Substitutions in a minibinder against a bacterial HPt domain-containing protein

Target, a bacterial HPt domain-containing protein (possibly just one domain of it): MDFQALADNLGFDLEEFKELVELFVDTGTADLNSVFSAIEEKDADKATKAVHSLKGASGNLGFMEVHQIAKKMEIDARNNRLEEISEPAKLIREKLKAISDQLNG

Starting binder: SLAEEFDELQEKFDEVYDEAKKDFTDELVDELKELNSKLEKVFAEYEKEIDDDDELDEEEKERQKKKLNRPKVIRAFRFKQVEQEAEKRQ

All structures and outcomes here are computed, so the verdicts reflect predictions and not measured affinities.

The first mutant, p.Tyr17Asp + p.Phe77Leu + p.Arg78Ala, is predicted to diminish binding greatly. In the starting binder, Phe77 on helix 3 lies against a largely hydrophobic patch of target Leu20, Leu23, Phe24, Ala57, Asn60 and Leu61, while Tyr17 and Arg78 graze target Leu23. The mutant cannot be placed reliably, and no single substitution can be blamed. The start remains the incumbent, the best design so far.

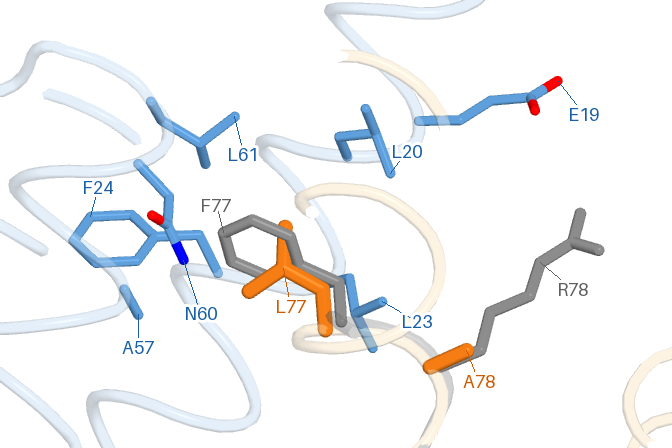
Binder p.Phe77Leu and p.Arg78Ala near target Leu20, Leu23 and Phe24, with old side chains gray, new ones orange and target residues blue. Each close-up shows one of several predicted models, with close polar atoms joined by dashes; some don't hold up in repeat predictions, and the text doesn't count them.

With p.Arg70Lys + p.Ile74His + p.Gln81Ala, predicted binding is essentially unchanged, and the incumbent stays. Binder Lys70 reproduces the arginine's contact with target Phe12 and its salt bridge to Glu16, as a long cationic side chain might. Binder His74 keeps target Leu20 but loses Phe12, and binder Ala81 gives up target Leu23 for a faint touch on Thr27.

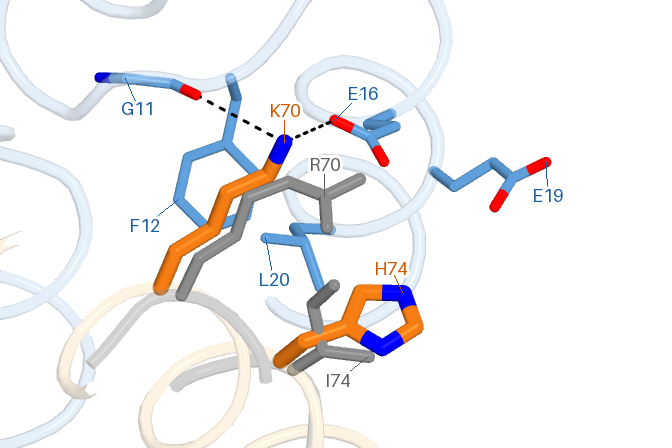
Binder p.Arg70Lys and p.Ile74His beside target Phe12, Glu16 and Leu20.

The single substitution p.Arg70Met ranks far worse, with no dependable binding mode. Methionine is long and could in principle cover target Phe12, but it cannot form a salt bridge with target Glu16. The likely lesson is that the charge matters.

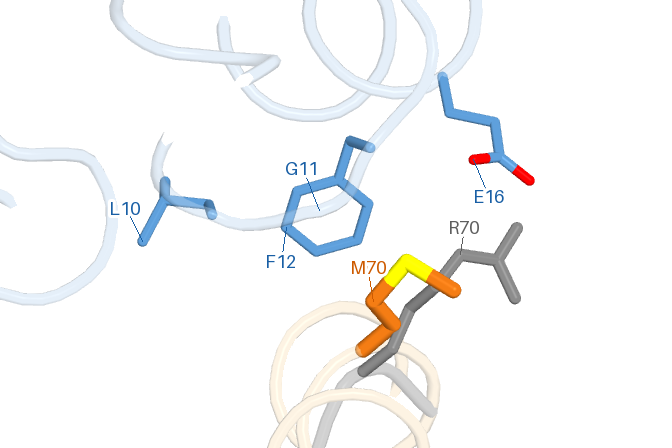
Binder p.Arg70Met with target Phe12 and Glu16.

For p.Arg70Asn + p.Arg78Met + p.Lys80Gln, predicted affinity is much lower and the placement is uncertain. The incumbent's Lys80 lies against target Thr27, pairs with Asp31 and hydrogen bonds to Ser53, including its backbone. This mutant removes the charges behind both the Glu16 and Asp31 salt bridges, a plausible cause, although binder Arg78 changes too.

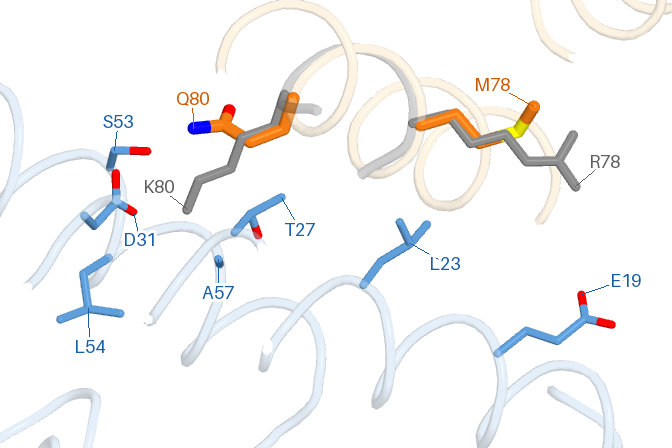
Binder p.Lys80Gln and p.Arg78Met near target Leu23, Asp31 and Ser53, with the mutant laid onto the incumbent's pose.

Next, p.Phe77Ile is predicted to boost binding substantially. Binder Ile77 retains target Leu20, Leu23, Ala57 and Leu61 while letting go of Phe24 and Asn60, and binder Lys80 now also nestles against target Ser53. Perhaps the compact, branched side chain lets the helix seat better than the ring does. Leucine appeared here only alongside other changes, so it offers no fair comparison. This mutant becomes the incumbent.

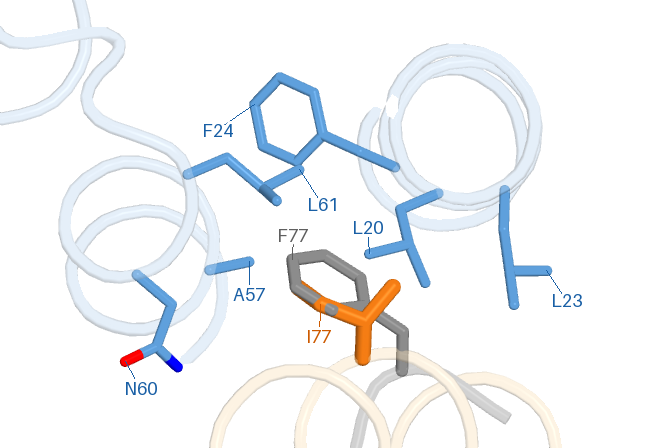
Binder p.Phe77Ile among target Leu20, Leu23, Phe24, Ala57 and Leu61.

On that background, p.Arg78Met is predicted to impair binding severely. Both arginine and methionine only brush target Leu23, so the contacts do not explain the drop. The result does caution against blaming only the salt bridges in the earlier mutants that replaced binder Arg78 or other residues together.

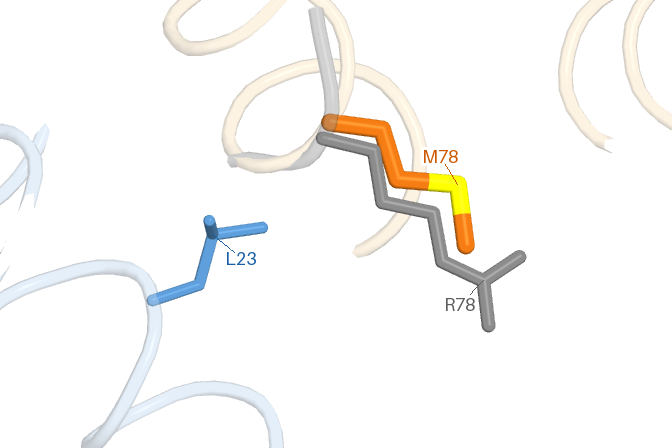
Binder p.Arg78Met next to target Leu23.

Predicted binding is sharply reduced by p.Val73Asn + p.Lys80Ser + p.Gln84Lys, which yields no trustworthy complex. In the incumbent, Val73 rests on target Phe12 and Asn60, and Gln84 hydrogen bonds to target Asp31 and the Thr27 backbone. Asparagine makes a hydrophobic contact polar, and serine is probably too short to do the work of binder Lys80. A new lysine one turn along does not rescue the combination.

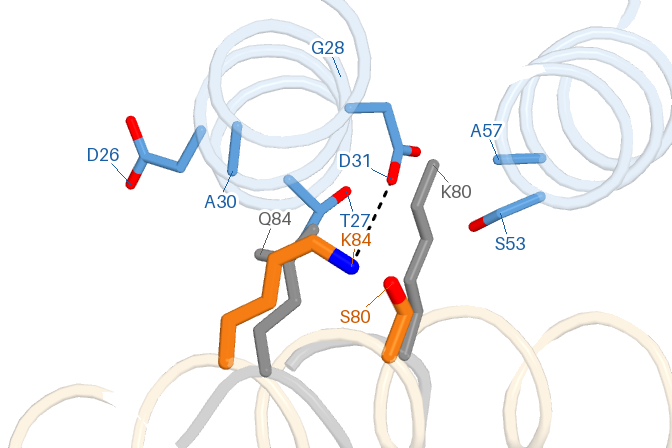
Binder p.Gln84Lys and p.Lys80Ser near target Thr27, Asp31 and Ser53.

The mutant p.Tyr17Leu + p.Arg70His + p.Lys80Phe ranks much worse, and its position on the target is unresolved. Histidine is shorter than arginine and mostly neutral, so it probably pairs poorly with target Glu16. Phenylalanine offers no charge or side-chain hydrogen bond to target Asp31 and Ser53. The effect of replacing binder Tyr17 cannot be separated from these.

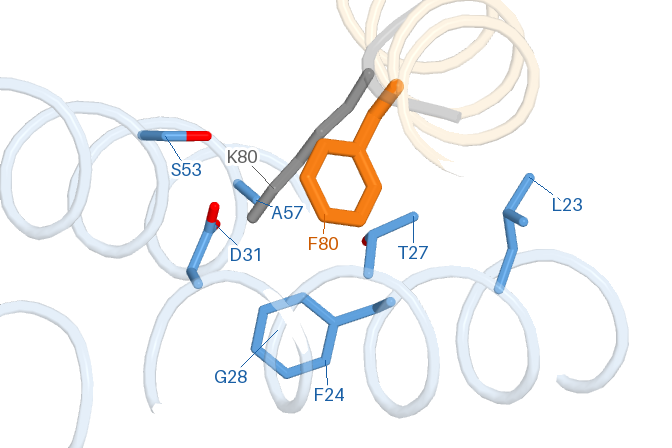
Binder p.Lys80Phe near target Thr27, Asp31 and Ser53, with the mutant superposed on the incumbent's pose.

With p.Lys66Met, predicted affinity stays about level, and the substitution is not kept. Binder Lys66 on helix 3 only skims target Asn9, and methionine makes no lasting contact. This peripheral charge appears dispensable.

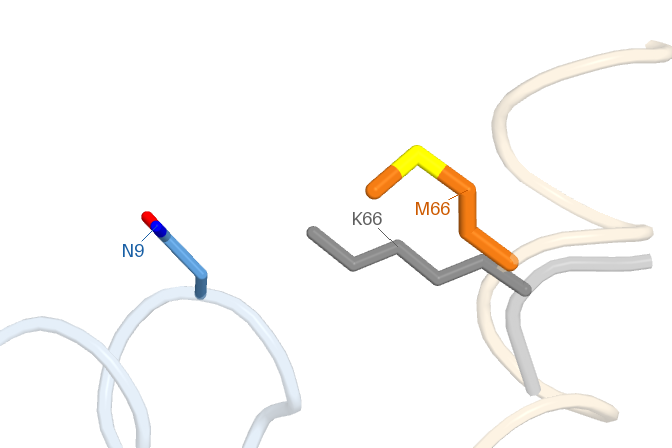
Binder p.Lys66Met beside target Asn9.

The combination p.Glu8Asp + p.Asp18Arg + p.Ile74Thr is predicted to improve binding. Binder positions 8 and 18, on helix 1, have no persistent target contact before or after. The smaller Thr74 stays on target Leu20 and loses Phe12. The contacts give no clear reason for the gain, and none of the substitutions is isolated. All three enter the incumbent.

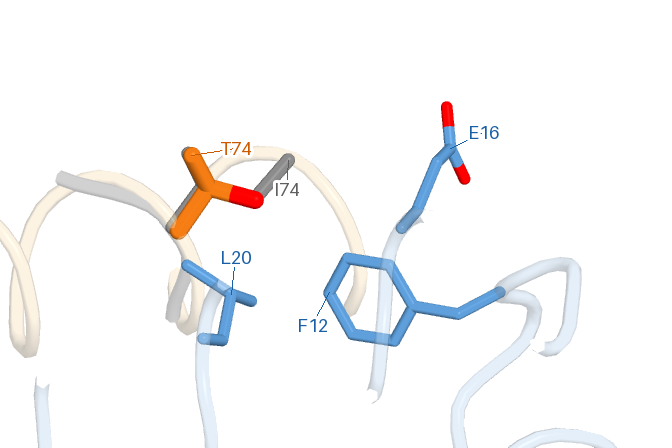
Binder p.Ile74Thr with target Phe12, Glu16 and Leu20.

Predicted affinity is far lower for p.Arg70Leu + p.Ala76Asn + p.Gln84Tyr. Binder Leu70 still covers target Phe12, but the Glu16 salt bridge is gone. Binder Tyr84 leans on target Ala30 in place of the glutamine's hydrogen bonds to Thr27 and Asp31. Binder position 76 remains in slight contact with target Asn60, while binder Thr74 comes away from target Leu20. Nonpolar contact seems a poor exchange for the polar links at both ends of the interface.

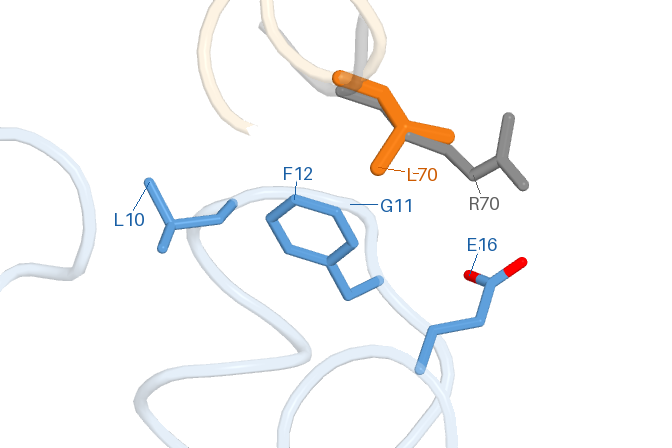
Binder p.Arg70Leu with target Phe12 and Glu16.

The mutant p.Val73Met + p.Lys80Met + p.Gln81Met is predicted to diminish binding heavily, and no reliable arrangement emerges. Binder Met80 has roughly lysine's reach but cannot pair with target Asp31. That may be the problem, though the methionines replacing binder Val73 and Gln81, which met target Phe12 and Leu23 respectively, could contribute.

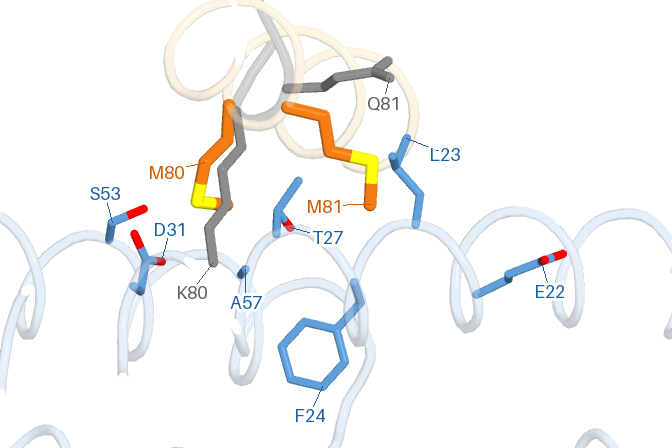
Binder p.Lys80Met and p.Gln81Met near target Leu23, Thr27 and Asp31, with the mutant overlaid on the incumbent's pose.

For p.Arg70Ile + p.Thr74Val + p.Gln81Ser, predicted binding is greatly reduced, with no credible docking. Valine resembles threonine in shape, and binder position 81 has already been shortened in a mutant that held level. Suspicion therefore falls mainly on losing the charge opposite target Glu16.

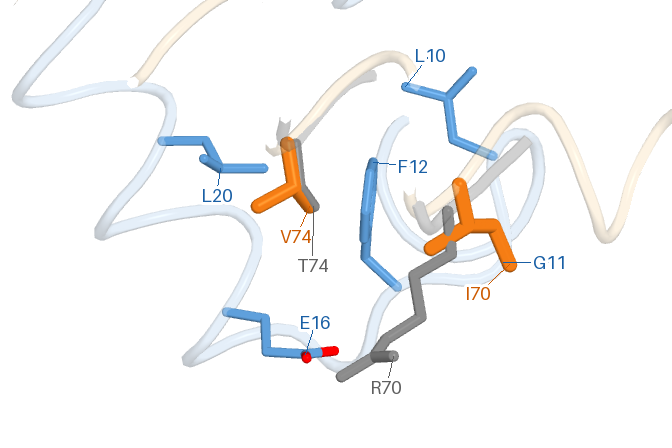
Binder p.Arg70Ile and p.Thr74Val near target Phe12, Glu16 and Leu20.

The substitution p.Val73Ile ranks about the same as the incumbent and is not carried forward. Binder Ile73 meets target Phe12 and Asn60 just as valine does, so the extra carbon seems to fit without adding anything.

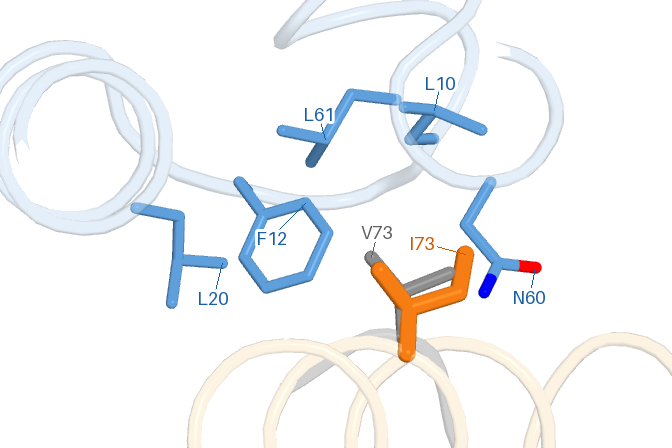
Binder p.Val73Ile beside target Phe12 and Asn60.

The mutant p.Arg70Met + p.Arg78Trp + p.Gln81Pro is predicted to impair binding drastically and has no well-defined complex. It repeats a substitution that was damaging alone and replaces the sensitive binder Arg78. It also puts proline, which lacks a backbone amide hydrogen, inside helix 3. Any of these might suffice.

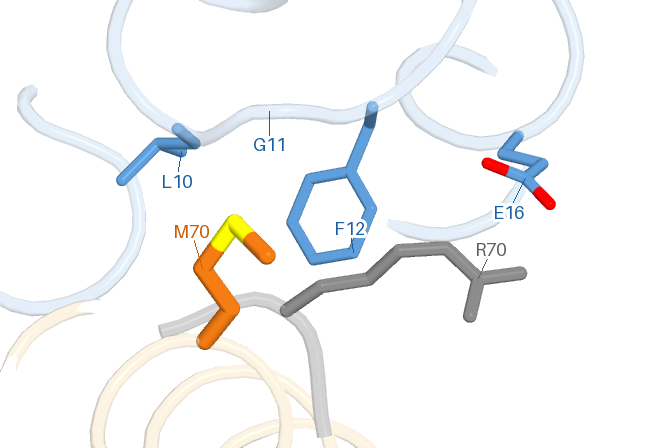
Binder p.Arg70Met near target Leu10, Phe12 and Glu16.

With p.Lys21Arg + p.Asn69Ile + p.Gln81Tyr, predicted affinity is higher. Binder Tyr81 spans target Leu23 and Thr27, where glutamine rested only on Leu23. Binder Arg21 on helix 1 newly grazes target Leu23, and binder Ile69 keeps a light touch on target Leu10 while leaving Asn9. The ring's broader coverage is a reasonable explanation, but it is not tested alone. This mutant becomes the incumbent.

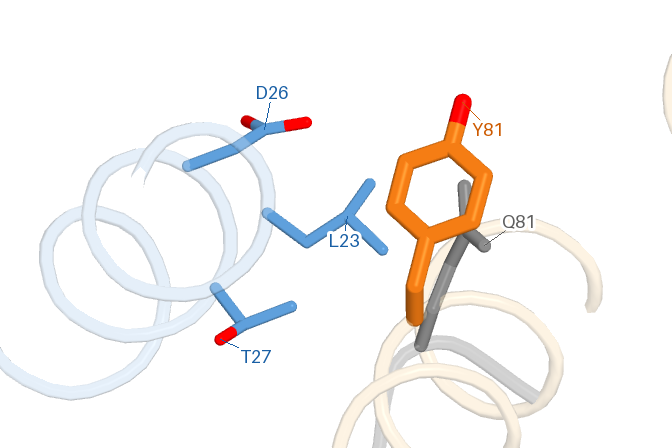
Binder p.Gln81Tyr with target Leu23, Asp26 and Thr27.

That incumbent is the best design overall, ranking far better than the start, with a confidently predicted interface. It carries p.Glu8Asp + p.Asp18Arg + p.Lys21Arg + p.Asn69Ile + p.Ile74Thr + p.Phe77Ile + p.Gln81Tyr.

Final binder: SLAEEFDDLQEKFDEVYREARKDFTDELVDELKELNSKLEKVFAEYEKEIDDDDELDEEEKERQKKKLIRPKVTRAIRFKYVEQEAEKRQ

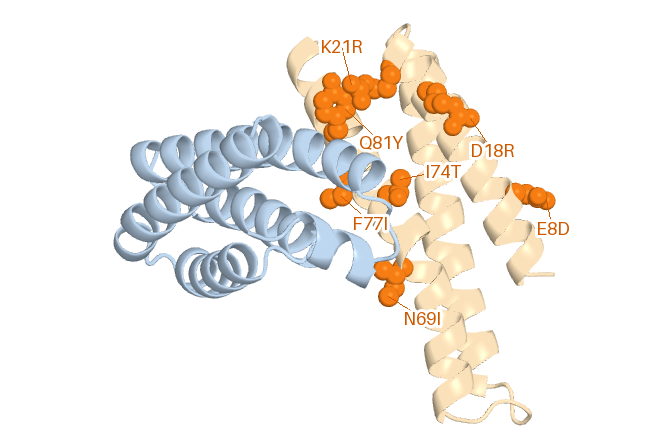
The whole final complex, with the target pale blue, the binder pale orange and side chains that differ from the start as orange spheres.

For this target, the predictions favor a helix with a hydrophobic middle flanked by positive charges. At binder position 77, isoleucine is preferred to phenylalanine against target Leu20, Leu23, Ala57 and Leu61, the clearest single gain. Binder position 70 wants arginine, or probably lysine, to cover target Phe12 and pair with Glu16. Valine or isoleucine suits binder position 73, against target Phe12 and Asn60. Binder Lys80 and Gln84 serve the polar patch of target Thr27, Asp31 and Ser53, and binder Tyr81 fits over target Leu23 and Thr27, though the evidence for these three comes from combined substitutions.

The predictions argue against neutral residues at binder positions 70 and 80, giving up the hydrogen bonds of binder Gln84, and probably proline within helix 3. They also favor keeping binder Arg78, despite how little of the target it touches.